# Designing an antibody Fv against prephenate dehydrogenase

The target is an Alteromonadaceae prephenate dehydrogenase, possibly a single domain: MLNILENIRQNLALAYEKAQECDQILDQLQQNGQGKFSAIFTDGFVTQATRFKPYVEEIAQDFYPYTQLSEAQQQQIEPQVLAAIVVKLEKVFSTQAKFQQSVSEAE

The starting Fv, which has no reliable pose, is: VH: QVQLQQSGPELVRPGVSVKISCKGSGYNFTKRATHWVKQSHAKSLEWIGVFKQKKGTANYNQKFKGRATMTVDKSSSTAYMELARLTSEDSAIYYCARFDLFELFFGRFAYWGQGTSVTVSS VL: DIVLTQSPASLAVSLGQRATISCRASESLSSFGTNDLNWFQQKPGQPPKLLISAASHLVSGVPARFIGSGSGTDFSLNIHPVEEDDTAMYFCQQSLKRPYTFGGGTKLEIK

The site spans helical residues Leu26, Leu29, Phe52, Thr95, Lys98, Phe99 and Ser102 to Ala106, plus loop residues Gln34 to Ser38, Ile40 and Glu107. Antibody residues are marked HC (heavy chain) or LC (light chain) and numbered sequentially along each chain; unmarked residues are the target's. All structures and binding outcomes here are computed, not measured.

## CDR-L1, CDR-H1 and CDR-H2

LC S31A and LC G33V make CDR-L1 more hydrophobic at positions with no established contacts. Should they be avoided?

Result: Not necessarily; they are predicted to be about neutral. No reliable pose emerges, and the start remains the running best.

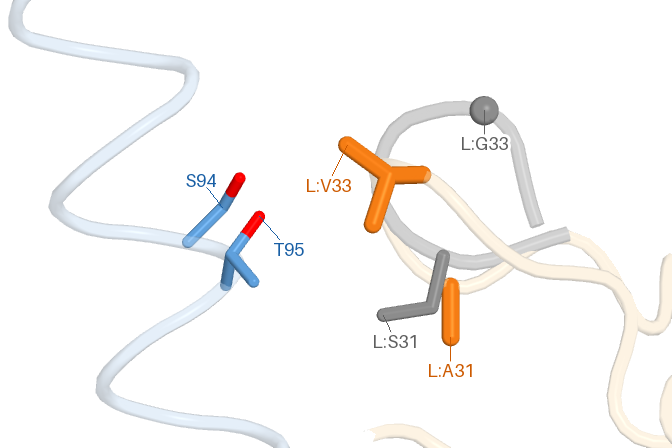
LC S31A and G33V near Ser94 and Thr95, with old side chains gray, new ones orange and target residues blue. Throughout, dashed lines are the polar contacts of just the one model drawn; the discussion ignores those that don't recur across predictions.

HC K31N and HC K54Y remove positive charges from CDR-H1 and CDR-H2, again without known partners. Is binding impaired?

Result: Yes, predicted binding is impaired, and the edits are dropped. The pose is too uncertain to explain why.

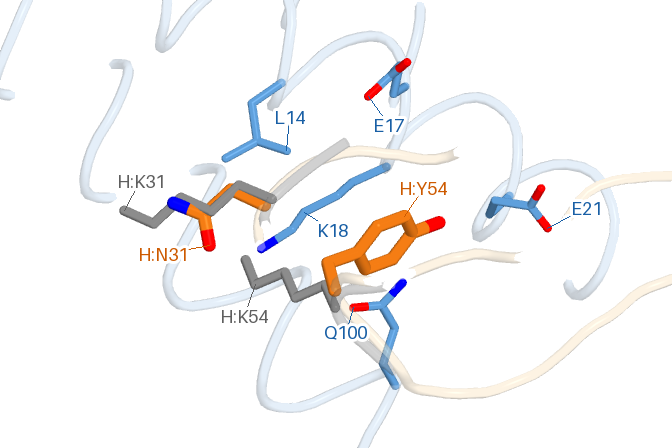
HC K31N and K54Y with Leu14, Glu17, Lys18, Glu21 and Gln100.

## CDR-H3 and its neighboring loops

HC L104P puts proline in CDR-H3, and LC R98D reverses a CDR-L3 charge. Neither old residue has a dependable contact. Would this pair be considered affinity-maturing?

Result: Yes, predicted affinity matures, and this mutant becomes the running best. A pose appears, with HC Pro104 against Leu26 and Phe37. Proline may stiffen the loop against this hydrophobic patch, while LC Asp98 looks less helpful beside the like-charged Glu105.

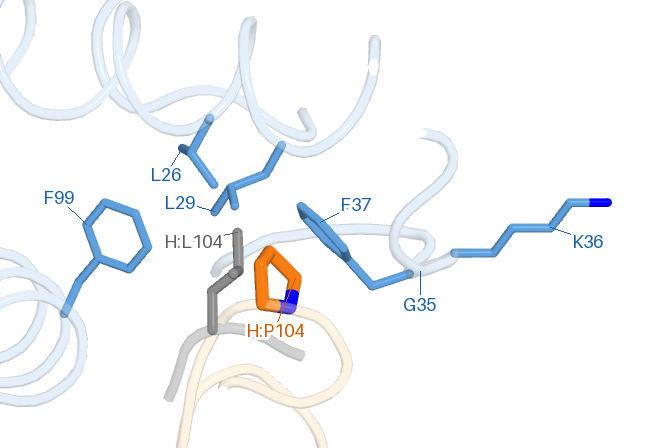
HC L104P with Leu26, Leu29, Phe37 and Phe99.

HC P104V replaces the proline touching Leu26 and Phe37, and HC V50T changes a CDR-H2 valine that grazes Glu105. Assuming this mutant were built, would it beat the running best?

Result: Probably not; it is predicted to fall short and is discarded. The pose becomes unreliable again. Valine and the original leucine are both hydrophobic, so proline's backbone constraint may be what matters.

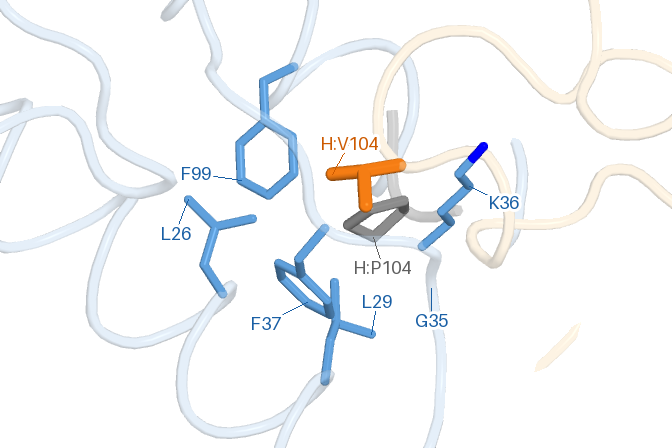
HC P104V with Leu26, Leu29, Phe37 and Phe99.

HC G107L adds a side chain where glycine skims Ser102, and LC F32L shrinks one resting on Thr95 and Lys98. Is this mutant tighter or looser than the running best?

Result: Tighter in the model, so both edits carry forward. HC Leu107 lies against Ser102 and Glu105, and LC Leu32 keeps the old contacts and adds Ser94. HC Asp100 gains a hydrogen bond to Gln34, and HC Glu103 engages Lys36 and Ser38. Either leucine could be seating the loops better.

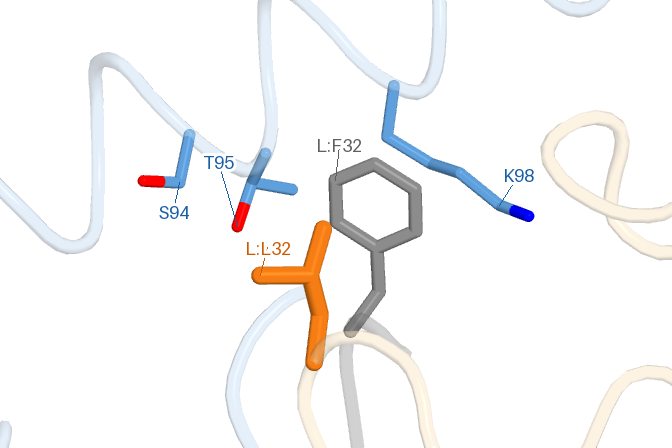
LC F32L with Ser94, Thr95 and Lys98.

## Facing the Gln34–Ser38 loop

HC E103I replaces a glutamate that salt-bridges Lys36 and hydrogen-bonds to Ser38 and the Phe37–Ser38 backbone. LC L32Y enlarges the leucine on Ser94, Thr95 and Lys98. Should these edits be avoided?

Result: Yes, predicted binding drops, and neither is kept. HC Ile103 touches Leu26, Lys36 and Phe37 and makes a backbone hydrogen bond to Lys36, while LC Tyr32 trades Thr95 for Ala97. Hydrophobic packing seems a poor substitute for the carboxylate's bonds.

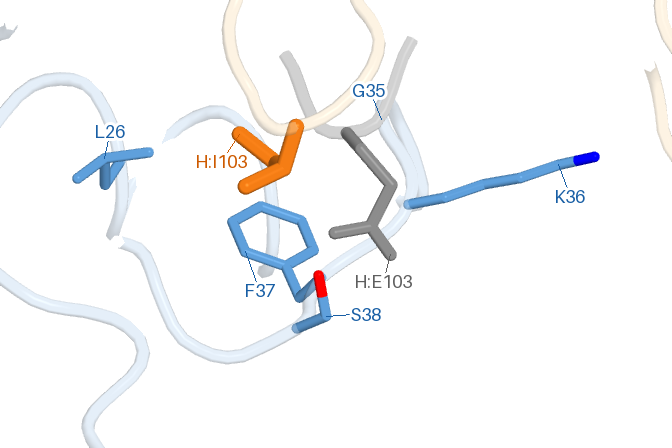
HC E103I with Leu26, Lys36, Phe37 and Ser38.

HC E103P replaces the same glutamate, and HC R32H changes a CDR-H1 arginine at the fringe of Gln34, Ala106 and Glu107. Is binding impaired?

Result: Yes, modelled binding suffers, and the running best stands. HC His32 no longer reaches Gln34. HC Pro103 meets Leu26, Leu29 and Phe37 but, like isoleucine, cannot form the salt bridge, a plausible shared cost.

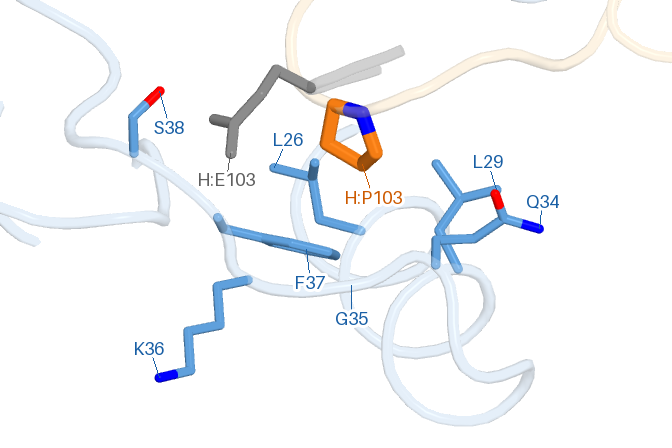
HC E103P with Leu26, Leu29 and Gln34 to Ser38.

HC E103P now accompanies HC L101Y, which enlarges a leucine nestled among Leu29, Ser102, Val103 and Ala106. Would this combination be considered affinity-maturing?

Result: No, predicted affinity erodes sharply, and it is rejected. HC Tyr101 gains a backbone hydrogen bond to Lys36 but loses Ser102 and Val103. The ring may fit poorly, compounding the loss of the glutamate.

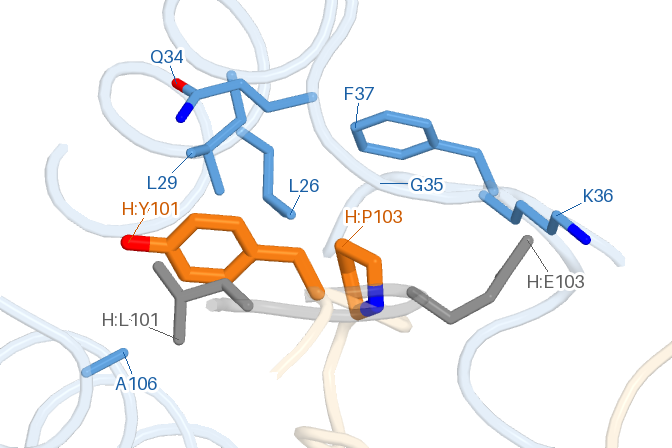
HC L101Y and E103P with Leu26, Leu29, Gln34 to Phe37 and Ala106.

## Around Lys98 and Glu105

LC D36Y replaces a CDR-L1 aspartate salt-bridged to Lys98, and HC F106W enlarges a CDR-H3 ring that brushes Ser102. Would this mutant, if built, beat the running best?

Result: Probably not; it is predicted to fall far short and is set aside. No dependable pose remains. The lost charge pair, the added bulk or both could be responsible.

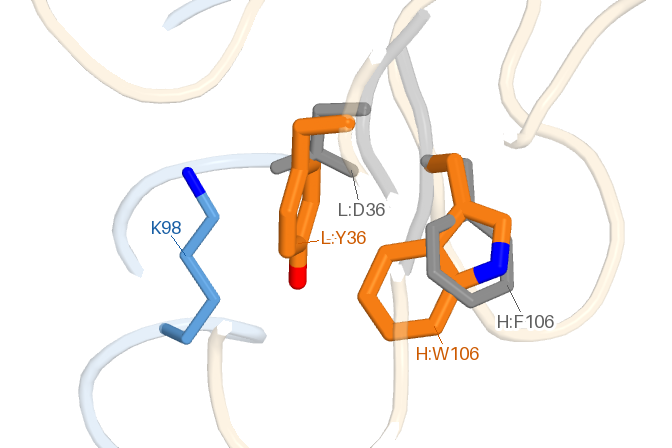
LC D36Y and HC F106W with Lys98.

LC D36W replaces that aspartate too, and HC P104M changes the proline now touching Leu26, Leu29, Gly35, Lys36 and Phe99. Is this mutant tighter or looser than the running best?

Result: Far looser by prediction, so it is dropped. LC Trp36 lies against Lys98 without balancing its charge. The flexible HC Met104 contacts Leu26, Phe37 and Ile40, and HC Phe105 loses Ile40 and Phe52, suggesting a disturbed loop.

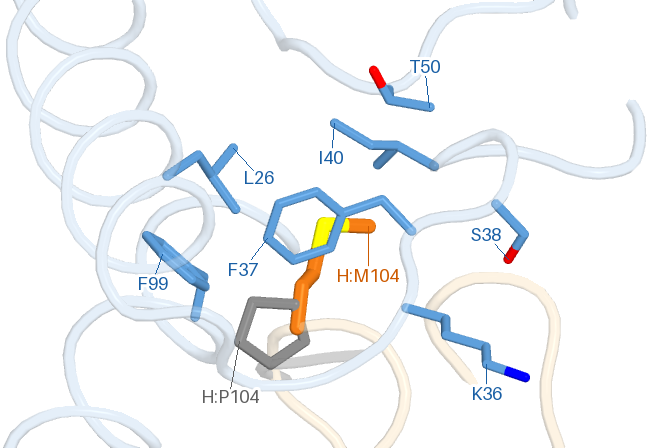
HC P104M with Leu26, Phe37, Ile40 and Phe99.

HC K31S shortens a lysine only marginally touching Ala106 and Glu107, and LC D98R restores arginine where aspartate sits near Glu105. Should these edits be avoided?

Result: No, they boost predicted binding, giving a new running best. LC Arg98 salt-bridges Glu105, while HC Lys52 gives up its own bridge there and bonds to the Ser104 backbone. HC Ser31 stays peripheral, so turning repulsion into attraction is the likelier cause.

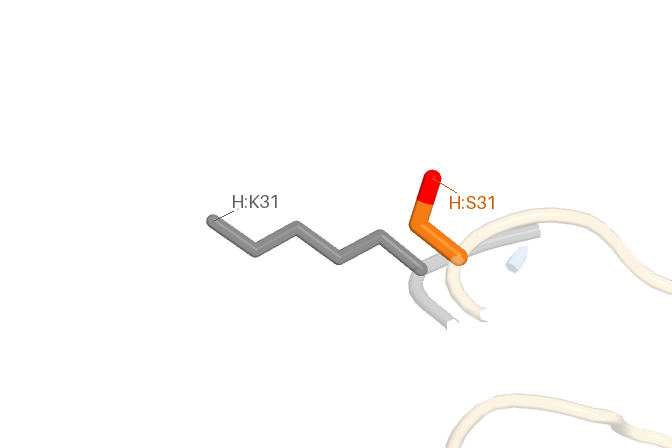
HC K31S, with no target residue close enough to draw.

## The aromatic and hydrophobic contacts

HC F105G removes a residue's contacts with Lys36, Ile40, Phe52, Thr95 and Phe99 from the ring, at a position whose backbone hydrogen-bonds to Ser102. HC R32H changes an arginine now bonded to Gln34. Is binding impaired?

Result: Yes, severely in the model, and neither edit is retained. HC His32 still bonds to Gln34, but HC Gly105 makes no lasting contact. The pose shifts and HC Glu103 loses its salt bridge, suggesting that the ring anchors the loop.

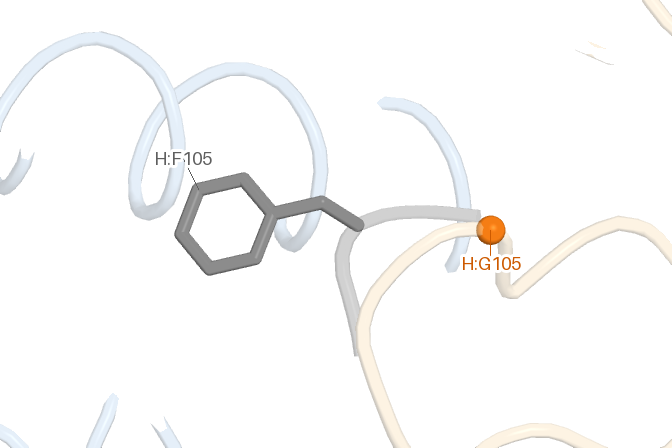
HC F105G, with no target residue near enough to show.

HC F106Q makes a polar residue of the phenylalanine now against Lys98. HC L107F enlarges the leucine on Ser102, Glu105 and Ala106. Would these edits be considered affinity-maturing?

Result: No, computed affinity erodes greatly, and they are discarded. HC Gln106 merely grazes Ser102, HC Phe107 loses Ala106, and the HC Glu103 salt bridge breaks. Altered packing may displace CDR-H3, though the edits' effects cannot be separated.

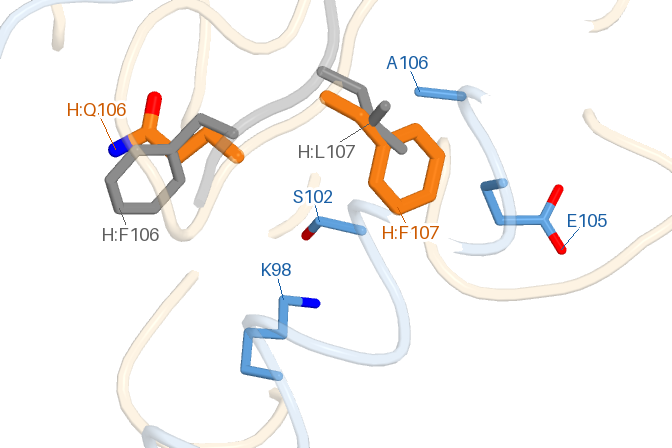
HC F106Q and L107F with Lys98, Ser102, Glu105 and Ala106.

HC L101Y again replaces the leucine among Leu29, Ser102, Val103 and Ala106. LC Y100W changes a CDR-L3 tyrosine that touches and hydrogen-bonds to Glu105. Assuming this mutant were built, would it beat the running best?

Result: Probably not; it is expected to bind far more weakly and is rejected. LC Trp100 keeps the packing but, lacking the hydroxyl, loses the bond. HC Tyr101 again misses Val103, consistent with a space better suited to leucine.

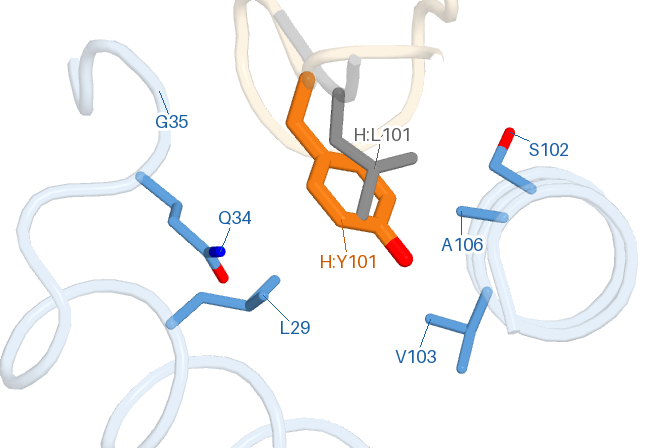
HC L101Y with Leu29, Ser102, Val103 and Ala106.

HC F105G, removing the ring beside Ile40, Phe52 and Phe99, is paired with LC Y100W, replacing the tyrosine bonded to Glu105. Is this mutant tighter or looser than the running best?

Result: Much looser in the prediction, so the running best holds. HC Gly105 again has no stable contact, LC Trp100 only packs against Glu105, and the bonds to Gln34 and Lys36 disappear. Both glycine mutants fare badly, supporting an anchoring role for the ring without isolating it.

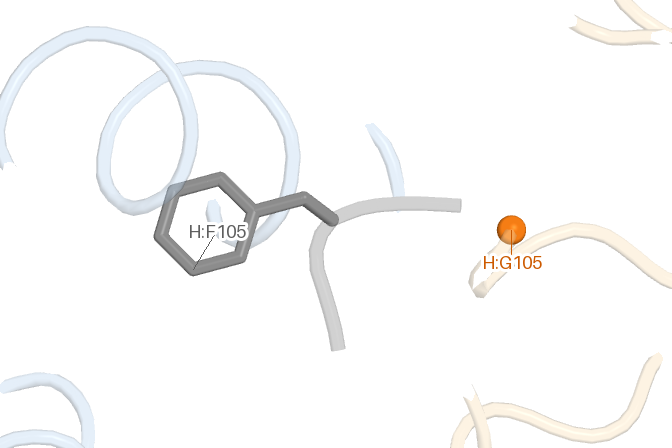
HC F105G, with no target residue within drawing range.

## The whole interface

The best design carries HC K31S, L104P and G107L with LC F32L. It is predicted to bind far better than the start, with moderate confidence in the interface: VH: QVQLQQSGPELVRPGVSVKISCKGSGYNFTSRATHWVKQSHAKSLEWIGVFKQKKGTANYNQKFKGRATMTVDKSSSTAYMELARLTSEDSAIYYCARFDLFEPFFLRFAYWGQGTSVTVSS VL: DIVLTQSPASLAVSLGQRATISCRASESLSSLGTNDLNWFQQKPGQPPKLLISAASHLVSGVPARFIGSGSGTDFSLNIHPVEEDDTAMYFCQQSLKRPYTFGGGTKLEIK

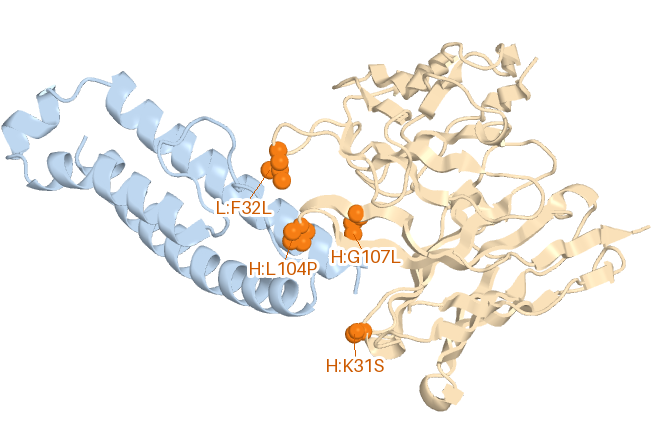
The final complex, with the target pale blue, the antibody pale orange and side chains differing from the start as orange spheres.

The predictions favor a hydrophobic CDR-H3: HC Leu101 against Leu29 and Val103, rigid HC Pro104 against Leu26 and Phe99, HC Phe105 against Ile40 and Phe52, HC Phe106 on Lys98 and HC Leu107 on Ser102 to Ala106. LC Leu32 adds packing on Thr95 and Lys98.

Around this core, they favor complementary polar groups: acidic HC Glu103 for Lys36 and LC Asp36 for Lys98, with basic LC Arg98 and the LC Tyr100 hydroxyl for Glu105. HC Arg32 and HC Asp100 bond to Gln34, and HC Lys54 pairs with Glu107.

They disfavor replacing the salt-bridging acids with uncharged residues, placing an acid beside Glu105, giving up HC Pro104 or HC Phe105, and swapping the interface leucines for aromatic rings. Because every mutant combines edits, each single-position preference remains an inference.